User: The target is the excisionase-like protein from Edwardsiella tarda: MQKLLKLKEWNEQQPVKRCYGYILKAIKRGDIFPPPIKFGKEWCFEEKATYRMLTKRTSLMERINGETKKQRQ

The starting antibody Fv, numbered sequentially along each chain, is: VH: EVQLVESGGGLVKPGGSLKLSCAASGFTFSSYSMSWVRQTPEKRLEWVAMIVGGSSTTYYPDSVKGRFTISRDNAKNTLYLQMSSLRSEDTAMYYCARHTLFLPMDYWGQGTLVTVSA VL: DIQMTQSPASQSASLGESVTITCLASQTVVSNLAWYQQKPGKSPQLLIYAASNLADGVPSRFSGSGSGTKFSFKISSLQAEDFVSYYCQQGFDSPLTFGGGTKLEIK

Co-folded model of the target and the binder:
């Protein structure tokens, strides 16, 4: 189920709340996926939009398993 | 299966009015943002209205702002476009489209033709 | 408004060849760029979203790339059904705007 959130609403739902300037830079760098859209003066986000760098913390289990694989090799 | 069926197109004189409908089925209509997109005789695509899912917020390009009104009736699973002060430049095939997770339009209806001619 | 300049307007090619279509945005759209296919007499169909992601059910011979202002759409190993029209669309800033289209014709 998809819902568009305004920037303030979306930010409040993130694990780490960030200031407006940080979010603008992240938008312009393409760090947020799916990408938000600007309607007039407002940024609108899909509800499931997240930071790409945060999503690249794919899982703690993958990082732990990567260290275990090094030991096995 | 997602279906969108437009109706209400026709021939109208400049300055006239017309109301388009789009019947939606196969998905939770009220949860999705919806748009009207038109295609001119020259085959150019132009977005003309959006209504946000889960709200009454609407957006329009300047070319139609003040003349066109998008609305929805969630109980009837129907999207509307009220057009007024029609001009010859508004002649186009009008498509109803559903926005996806990433805001492109993943399902389009077959279109309804609007012809504005003196 | 962000203007999308799509080129070429038309392109001839043979079955099994590859083609590349380009869209240039007048301002950055970051990666919020979609590609649509339109068969004659039909509505557009989404092929690619967020510049490079294939929509569900789209064959892998279709691909997209780019970010910022320059985007490419490639069809590898052209099939008979691919000789139709294609459009890009930016979704970064309203109004949502489309490229002028590319008609792909069999040689």
């Amino acid at each position: 189920m998809q819902k568009l959130l305004k920037l303030k609403e979306w930010n409040e739902q993130q694990p780490v709340k960030r200031c407006y300037g940080y979010i603008l830079k992240a938008i312009k760098r393409g760090d947020i996926f799916p990408p938000p859209i600007k309607f007039g003066k407002e940024w609108c986000f899909e509800e499931k939009a997240t930071y790409r760098m945060l999503t690249k913390r794919t899982s703690l289990m993958e990082r732990i398993n990567g260290e275990t694989k090094k030991q096995r090799q | 299966e997602v279906q969108l069926v437009e109706s209400g197109g026709g021939l109208v004189k400049p300055g006239g009015s017309l109301k388009l409908s789009c019947a939606a089925s196969g998905f939770t209509f009220s949860s999705y943002s919806m748009s009207w997109v038109r295609q001119t005789p020259e085959k150019r695509l132009e977005w003309v209205a959006m209504i946000v899912g889960g709200s009454s917020t609407t957006y329009y390009p300047d070319s139609v702002k003040g003349r066109f009104t998008i609305s929805r009736d969630n109980a009837k699973n129907t999207l509307y476009l009220q057009m007024s002060s029609l001009r010859s430049e508004d002649t186009a095939m009008y498509y109803c489209a559903r926005h996806t997770l990433f805001l492109p339009m993943d399902y389009w209806g077959q279109g309804t033709l609007v012809t504005v001619s003196a | 408004d962000i203007q999308m300049t799509q080129s070429p307007a038309s392109q001839s090619a043979s079955l099994g060849e590859s083609v590349t279509i380009t869209c240039l945005a007048s301002q950055t759209v970051v990666s919020n760029l979609a590609w649509y296919q339109q068969k004659p007499g039909k509505s557009p169909q989404l092929l690619i979203y967020a510049a490079s992601n294939l929509a569900d059910g789209v064959p892998s011979r279709f691909s997209g790339s780019g970010s910022g202002t320059k985007f490419s759409f490639k069809i590898s190993s052209l099939q008979a059904e691919d000789f139709v029209s294609y459009y890009c669309q930016q979704g970064f800033d309203s109004p949502l705007t489309f490229g002028g289209g590319t008609k792909l014709e069999i040689k």

Reply: All structures and outcomes here come from computed predictions rather than measurements.

User: True or false: heavy Y59K would boost predicted affinity.

Reply: False; predicted affinity goes down. Tyr59 in CDR-H2 rests against target Phe39, while the lysine mutant cannot be placed reliably. A flexible, charged side chain probably replaces that aromatic contact poorly. Tyr59 stays.

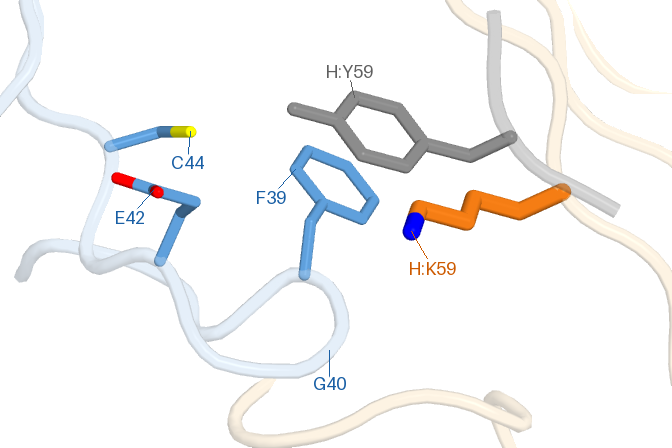
Heavy Y59K near target Phe39 and Cys44, with the old side chain gray, the new one orange and target residues blue. Each close-up shows one of several predicted models, with close polar atoms joined by dashes; a bond that most other predictions lack is treated as absent in the text.

User: Do heavy S33L, heavy L101T and light S94G together reduce predicted binding?

Reply: No, they increase it, making this the best design so far. In CDR-H1, Ser33 only grazes target Leu4, whereas the larger, nonpolar Leu33 lies against Gln2 and Leu4. In CDR-H3, Thr101 settles on target Pro34, which Leu101 just brushes. In CDR-L3, Gly94 keeps the backbone hydrogen bond with target Lys38 but gives up serine's other hydrogen bonds and its contact with Phe39. Elsewhere, heavy Phe102 loses its bond to target Glu46, and heavy Leu103 leaves target Leu4. No single mutation can take the credit.

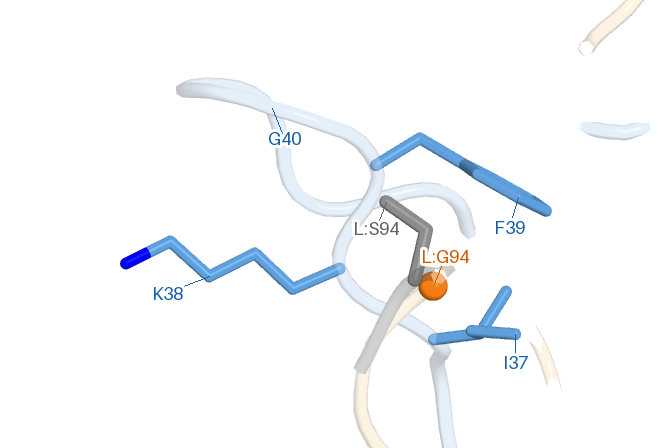
Light S94G beside target Ile37, Lys38, Phe39 and Gly40.

User: Is the mutant with heavy T101D, light N32Q and light G94T a better predicted binder than the best design so far?

Reply: No, it's predicted to be far poorer and is dropped. Beforehand, heavy Thr101, light Asn32 and light Gly94 meet target Pro34, Pro35 and Lys38, respectively; afterwards, no dependable arrangement emerges. Aspartate might repel target Glu46, or branched threonine might crowd position 94, but the effects are inseparable here.

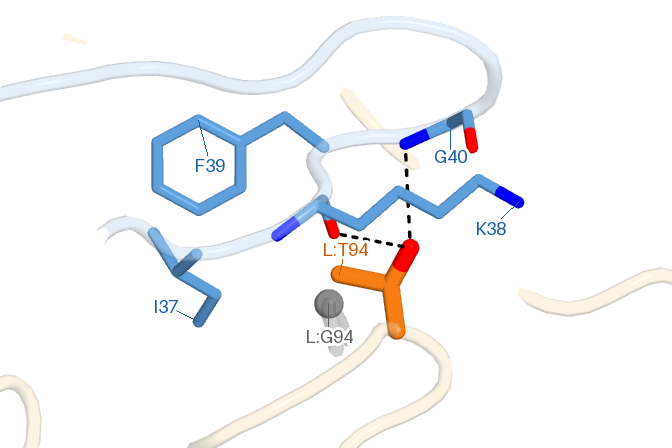
Light G94T near target residues Ile37 to Gly40.

User: Does light D93Y compromise predicted binding?

Reply: No, it's a predicted improvement and is carried forward. Asp93 in CDR-L3 hardly reaches target Ile37 and Lys38, while Tyr93 lies against Lys38 and Trp43. A broad ring plausibly covers lysine's hydrocarbon stem and the tryptophan better than a short acid can.

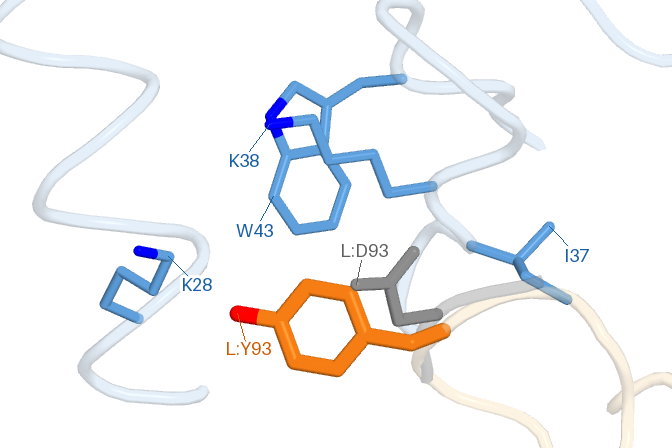
Light D93Y with target Lys38 and Trp43.

User: What do heavy Y59F and light G94S do to predicted affinity?

Reply: They lower it sharply, so neither is kept. Heavy Phe59 retains target Phe39 and adds Leu4. Light Ser94 keeps the backbone bond to target Lys38 and also touches Phe39, while heavy framework Trp47 loses Phe39. Serine may disturb the fit around that ring, though these contacts hardly explain so large a drop.

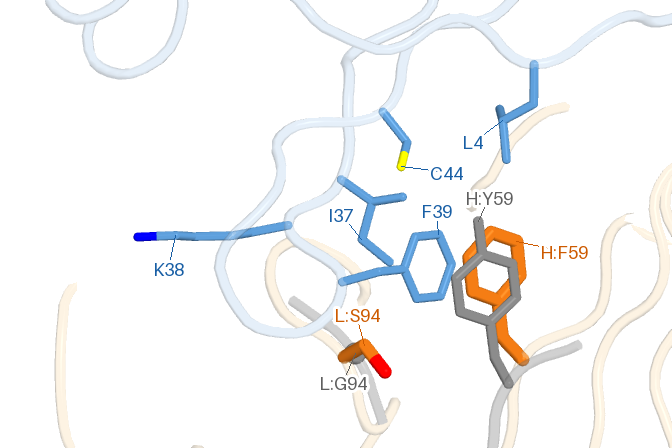
Heavy Y59F and light G94S around target Leu4, Lys38 and Phe39.

User: True or false: heavy F29V would boost predicted affinity.

Reply: False; predicted affinity stays level. Neither side chain at this CDR-H1 position touches the target consistently, and Phe29 remains.

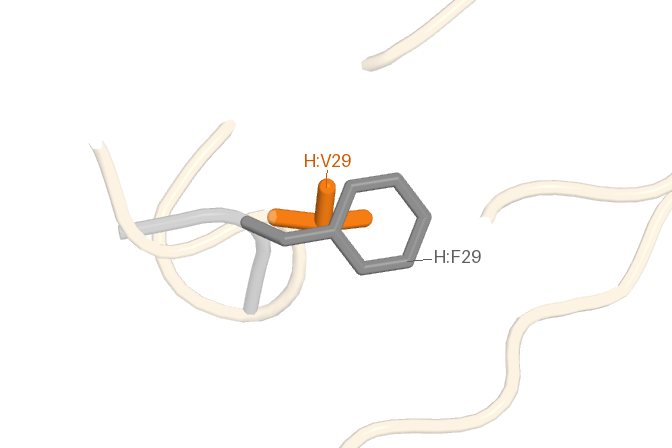
Heavy F29V, with no target residue close enough to draw.

User: Do heavy S31R and Y59F reduce predicted binding?

Reply: No, predicted binding holds, and the pair is not adopted. Arg31 merely skims target Gln2, losing Ser31's backbone bond, while Phe59 adds target Leu4 and Cys44 to Phe39. Heavy Phe102 gains nonpolar contacts as heavy Leu33 and Leu103 lose some. Since Phe59 is tolerated here, light G94S looks the likelier cause of the earlier drop, although neither is tested alone.

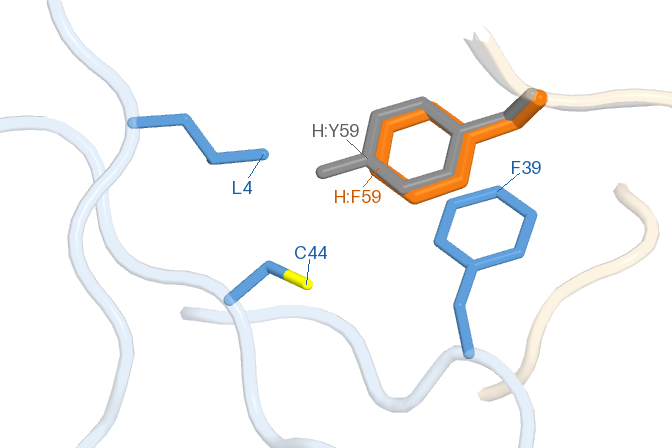
Heavy Y59F near target Leu4, Phe39 and Cys44, with the old binder overlaid on the new pose.

User: Is the mutant with heavy G54D, light G91P and light F92Y a better predicted binder?

Reply: No, it's predicted to be much poorer, has no trustworthy placement and is discarded. Heavy Gly54 has no lasting contact, and light Gly91 grazes target Ile37. Light Phe92, however, nestles against target Ile27 and Trp43 and bonds backbone to backbone with Lys38. Proline could distort this loop, or tyrosine's hydroxyl could suit the nonpolar patch badly; the cause is unresolved.

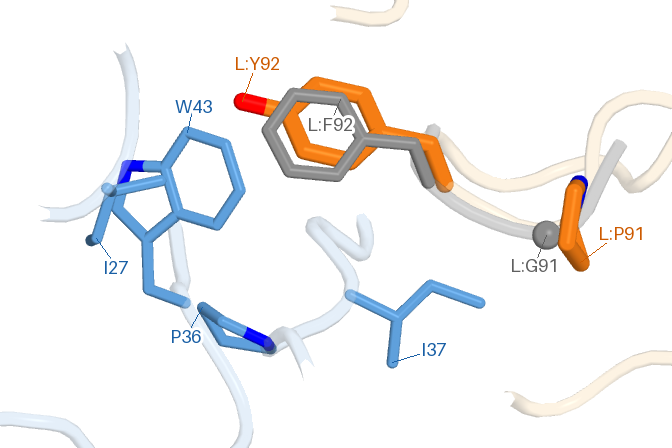
Light F92Y and G91P near target Ile27, Pro36, Ile37 and Trp43.

User: Does light N32Q alone compromise predicted binding?

Reply: No, it improves the prediction and joins the best design so far. Both amides at this CDR-L1 position touch target Pro35, but the longer glutamine may shift how the antibody sits. Heavy Val52 gains target Gln2 and Lys3, and heavy Gly53 bonds to Gln2, while heavy Met50, Phe102 and Leu103 lose contacts. Glutamine is therefore unlikely to explain the earlier triple mutant's decline.

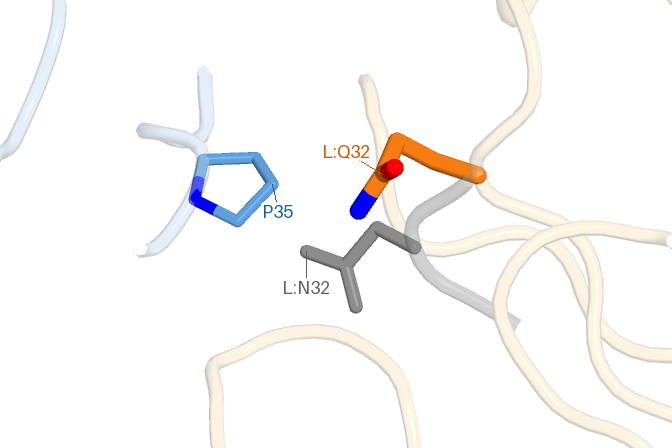
Light N32Q beside target Pro35.

User: What do heavy L103F and light N53T do to predicted affinity?

Reply: They lower it and are left out. Neither position, in CDR-H3 and CDR-L2 respectively, holds a steady contact before or after. Heavy Val52 loses target Lys3, but the contacts offer little explanation.

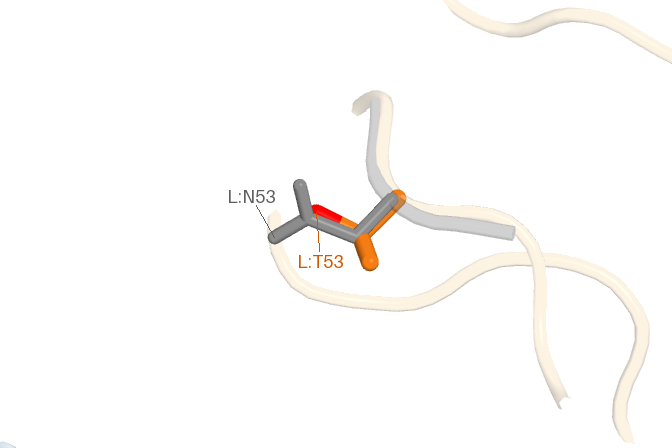
Light N53T, with no target residue within drawing range.

User: True or false: heavy T101N would boost predicted affinity.

Reply: False; predicted affinity is about unchanged. Threonine's contact with target Pro34 gives way to glancing contacts with Phe33, Pro34, Pro35 and Glu46. Another small, neutral polar residue seems acceptable, but Thr101 stays.

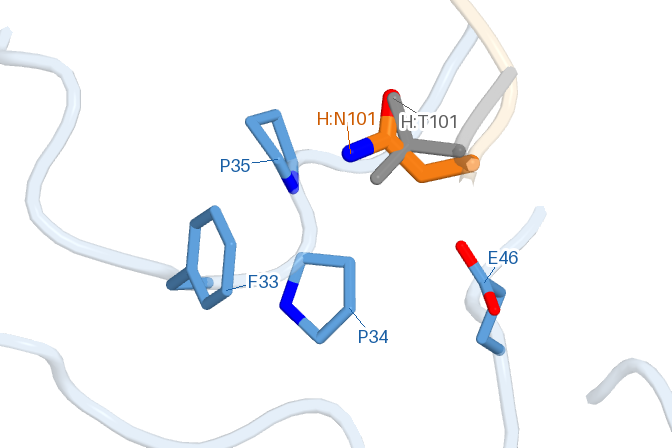
Heavy T101N among target Phe33, Pro34, Pro35 and Glu46.

User: Do light V30I and G91A reduce predicted binding?

Reply: No, they increase it, and both are kept. Val30 in CDR-L1 touches target Lys28, whereas Ile30 meets Pro35, a suitably nonpolar partner. Ala91, like glycine, only brushes target Ile37. Heavy Thr101 gains a hydrogen bond to target Glu46, heavy Met50 regains Phe39, and heavy Gly53 now pairs with Gln2's backbone, though heavy Val52 loses Gln2 and Leu4. The benefit may come from this broader resettling and cannot be assigned to either mutation.

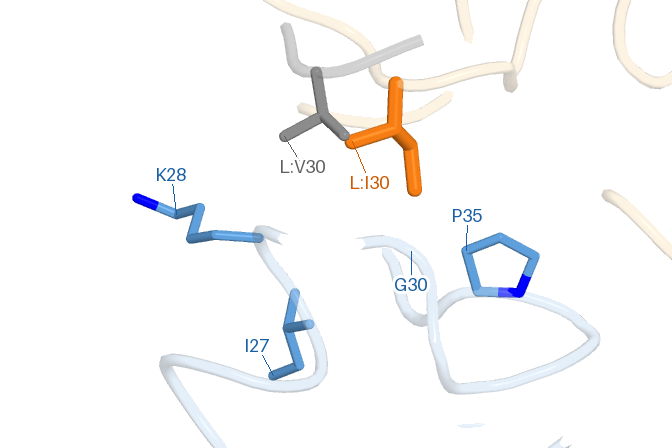
Light V30I near target Lys28 and Pro35.

User: Is the mutant with heavy H99Q and light G94Y a better predicted binder?

Reply: No, it's a far poorer one in the predictions, with no credible bound arrangement, and is set aside. Heavy His99 in CDR-H3 makes no regular contact, while light Gly94 bonds with target Lys38. Tyrosine may be too bulky there, although H99Q could also contribute.

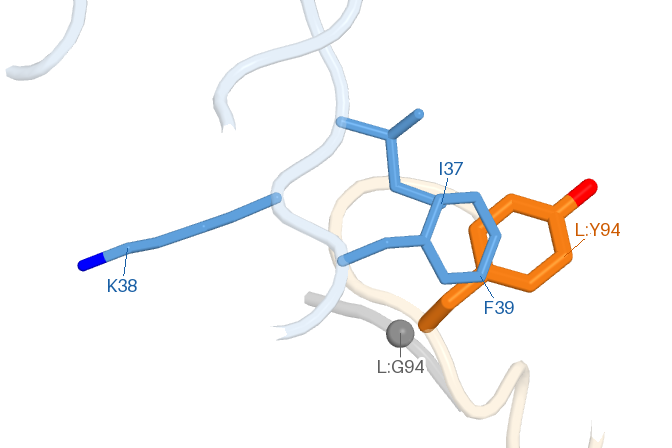
Light G94Y near target Ile37, Lys38 and Phe39, with the mutant overlaid on the earlier design's pose.

User: Does heavy L103M compromise predicted binding?

Reply: Yes, it compromises it, so Leu103 stays. Leucine touches target Ile37 in this design, whereas methionine finds no stable partner. Despite gains elsewhere, heavy Thr101 loses target Glu46, and heavy Phe102 loses Pro34 and Pro35. Branched leucine may hold CDR-H3 in shape better.

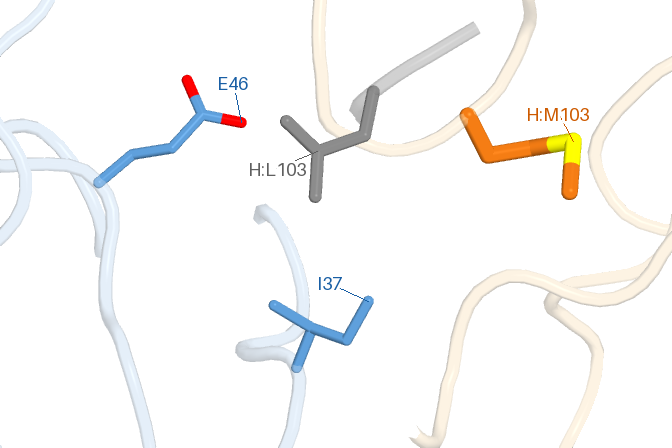
Heavy L103M near target Ile37 and Glu46.

User: What does light G94D do to predicted affinity?

Reply: It lowers it greatly, and Gly94 is retained. Glycine bonds with target Lys38's backbone, while the aspartate mutant has no reliable placement, despite that lysine's opposite charge. This single mutation suggests that the site needs glycine's small size or flexibility, consistent with the serine, threonine and tyrosine mutants.

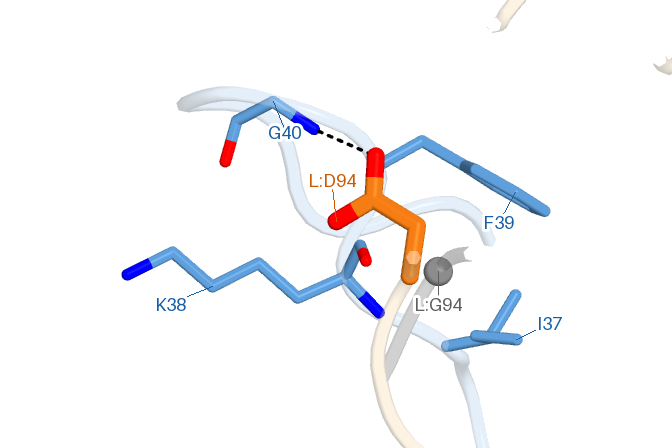
Light G94D alongside target residues Ile37 to Gly40.

User: True or false: heavy S30T would boost predicted affinity.

Reply: False; predicted affinity stays level. At this CDR-H1 position, serine grazes target Met1 and threonine grazes Gln2, so the extra methyl probably has little to engage. Ser30 remains.

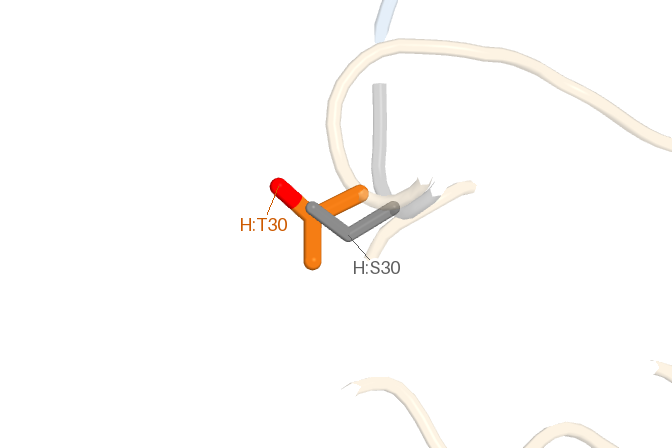
Heavy S30T, with no target residue near enough to show.

User: Does heavy T101I reduce predicted binding?

Reply: Yes, it reduces it, and Thr101 is kept. Isoleucine reaches a wider target surface, including Leu4, Ile37 and Cys44, but cannot make threonine's hydrogen bond to Glu46. Heavy Leu33, Gly53 and Leu103 also lose contacts. The added nonpolar coverage apparently fails to repay those losses.

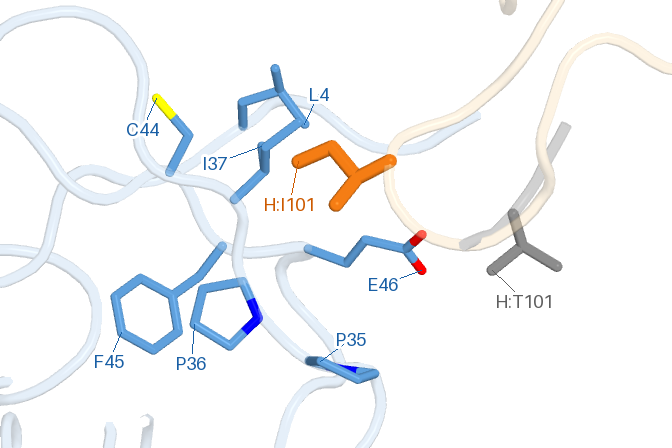
Heavy T101I near target Leu4, Ile37, Cys44 and Glu46, with the old binder overlaid on the new pose.

User: Which design is best overall, and what does this target want?

Reply: The best carries heavy S33L and L101T with light V30I, N32Q, G91A, D93Y and S94G. It is predicted to bind far better than the start, with a confidently modelled interface.

Its sequence is: VH: EVQLVESGGGLVKPGGSLKLSCAASGFTFSSYLMSWVRQTPEKRLEWVAMIVGGSSTTYYPDSVKGRFTISRDNAKNTLYLQMSSLRSEDTAMYYCARHTTFLPMDYWGQGTLVTVSA VL: DIQMTQSPASQSASLGESVTITCLASQTVISQLAWYQQKPGKSPQLLIYAASNLADGVPSRFSGSGSGTKFSFKISSLQAEDFVSYYCQQAFYGPLTFGGGTKLEIK

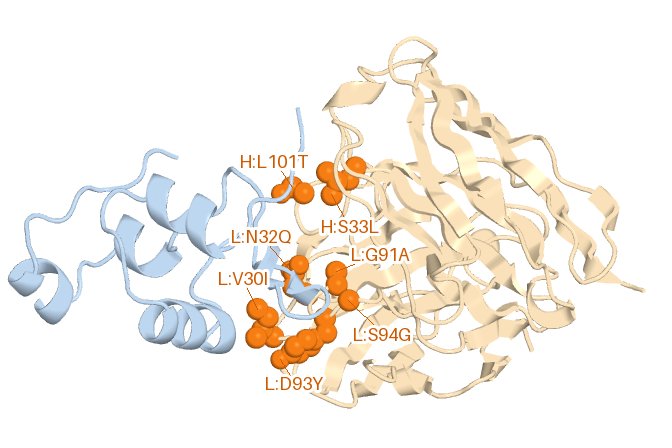
The final complex, with the target pale blue, the binder pale orange and side chains that differ from the start as orange spheres.

The predictions favor aromatic light Phe92 and Tyr93 around target Ile27, Lys38 and Trp43, with backbone bonds from light Phe92 and Gly94 to Lys38. Light Ile30 and Gln32 cover target Pro35.

On the heavy chain, they favor a ring at position 59, joining Trp47 and Met50 around target Phe39. Nonpolar Leu33 meets target Gln2 and Leu4, while Ser31 and Gly53 bond with Gln2's backbone. In CDR-H3, a small, neutral polar residue suits position 101 near target Glu46, Phe102 covers target Phe33 through Pro35, and Leu103 meets target Ile37.

The predictions discourage replacing light Gly94, especially with aspartate, and disfavor lysine at heavy 59, isoleucine at heavy 101 and methionine at heavy 103.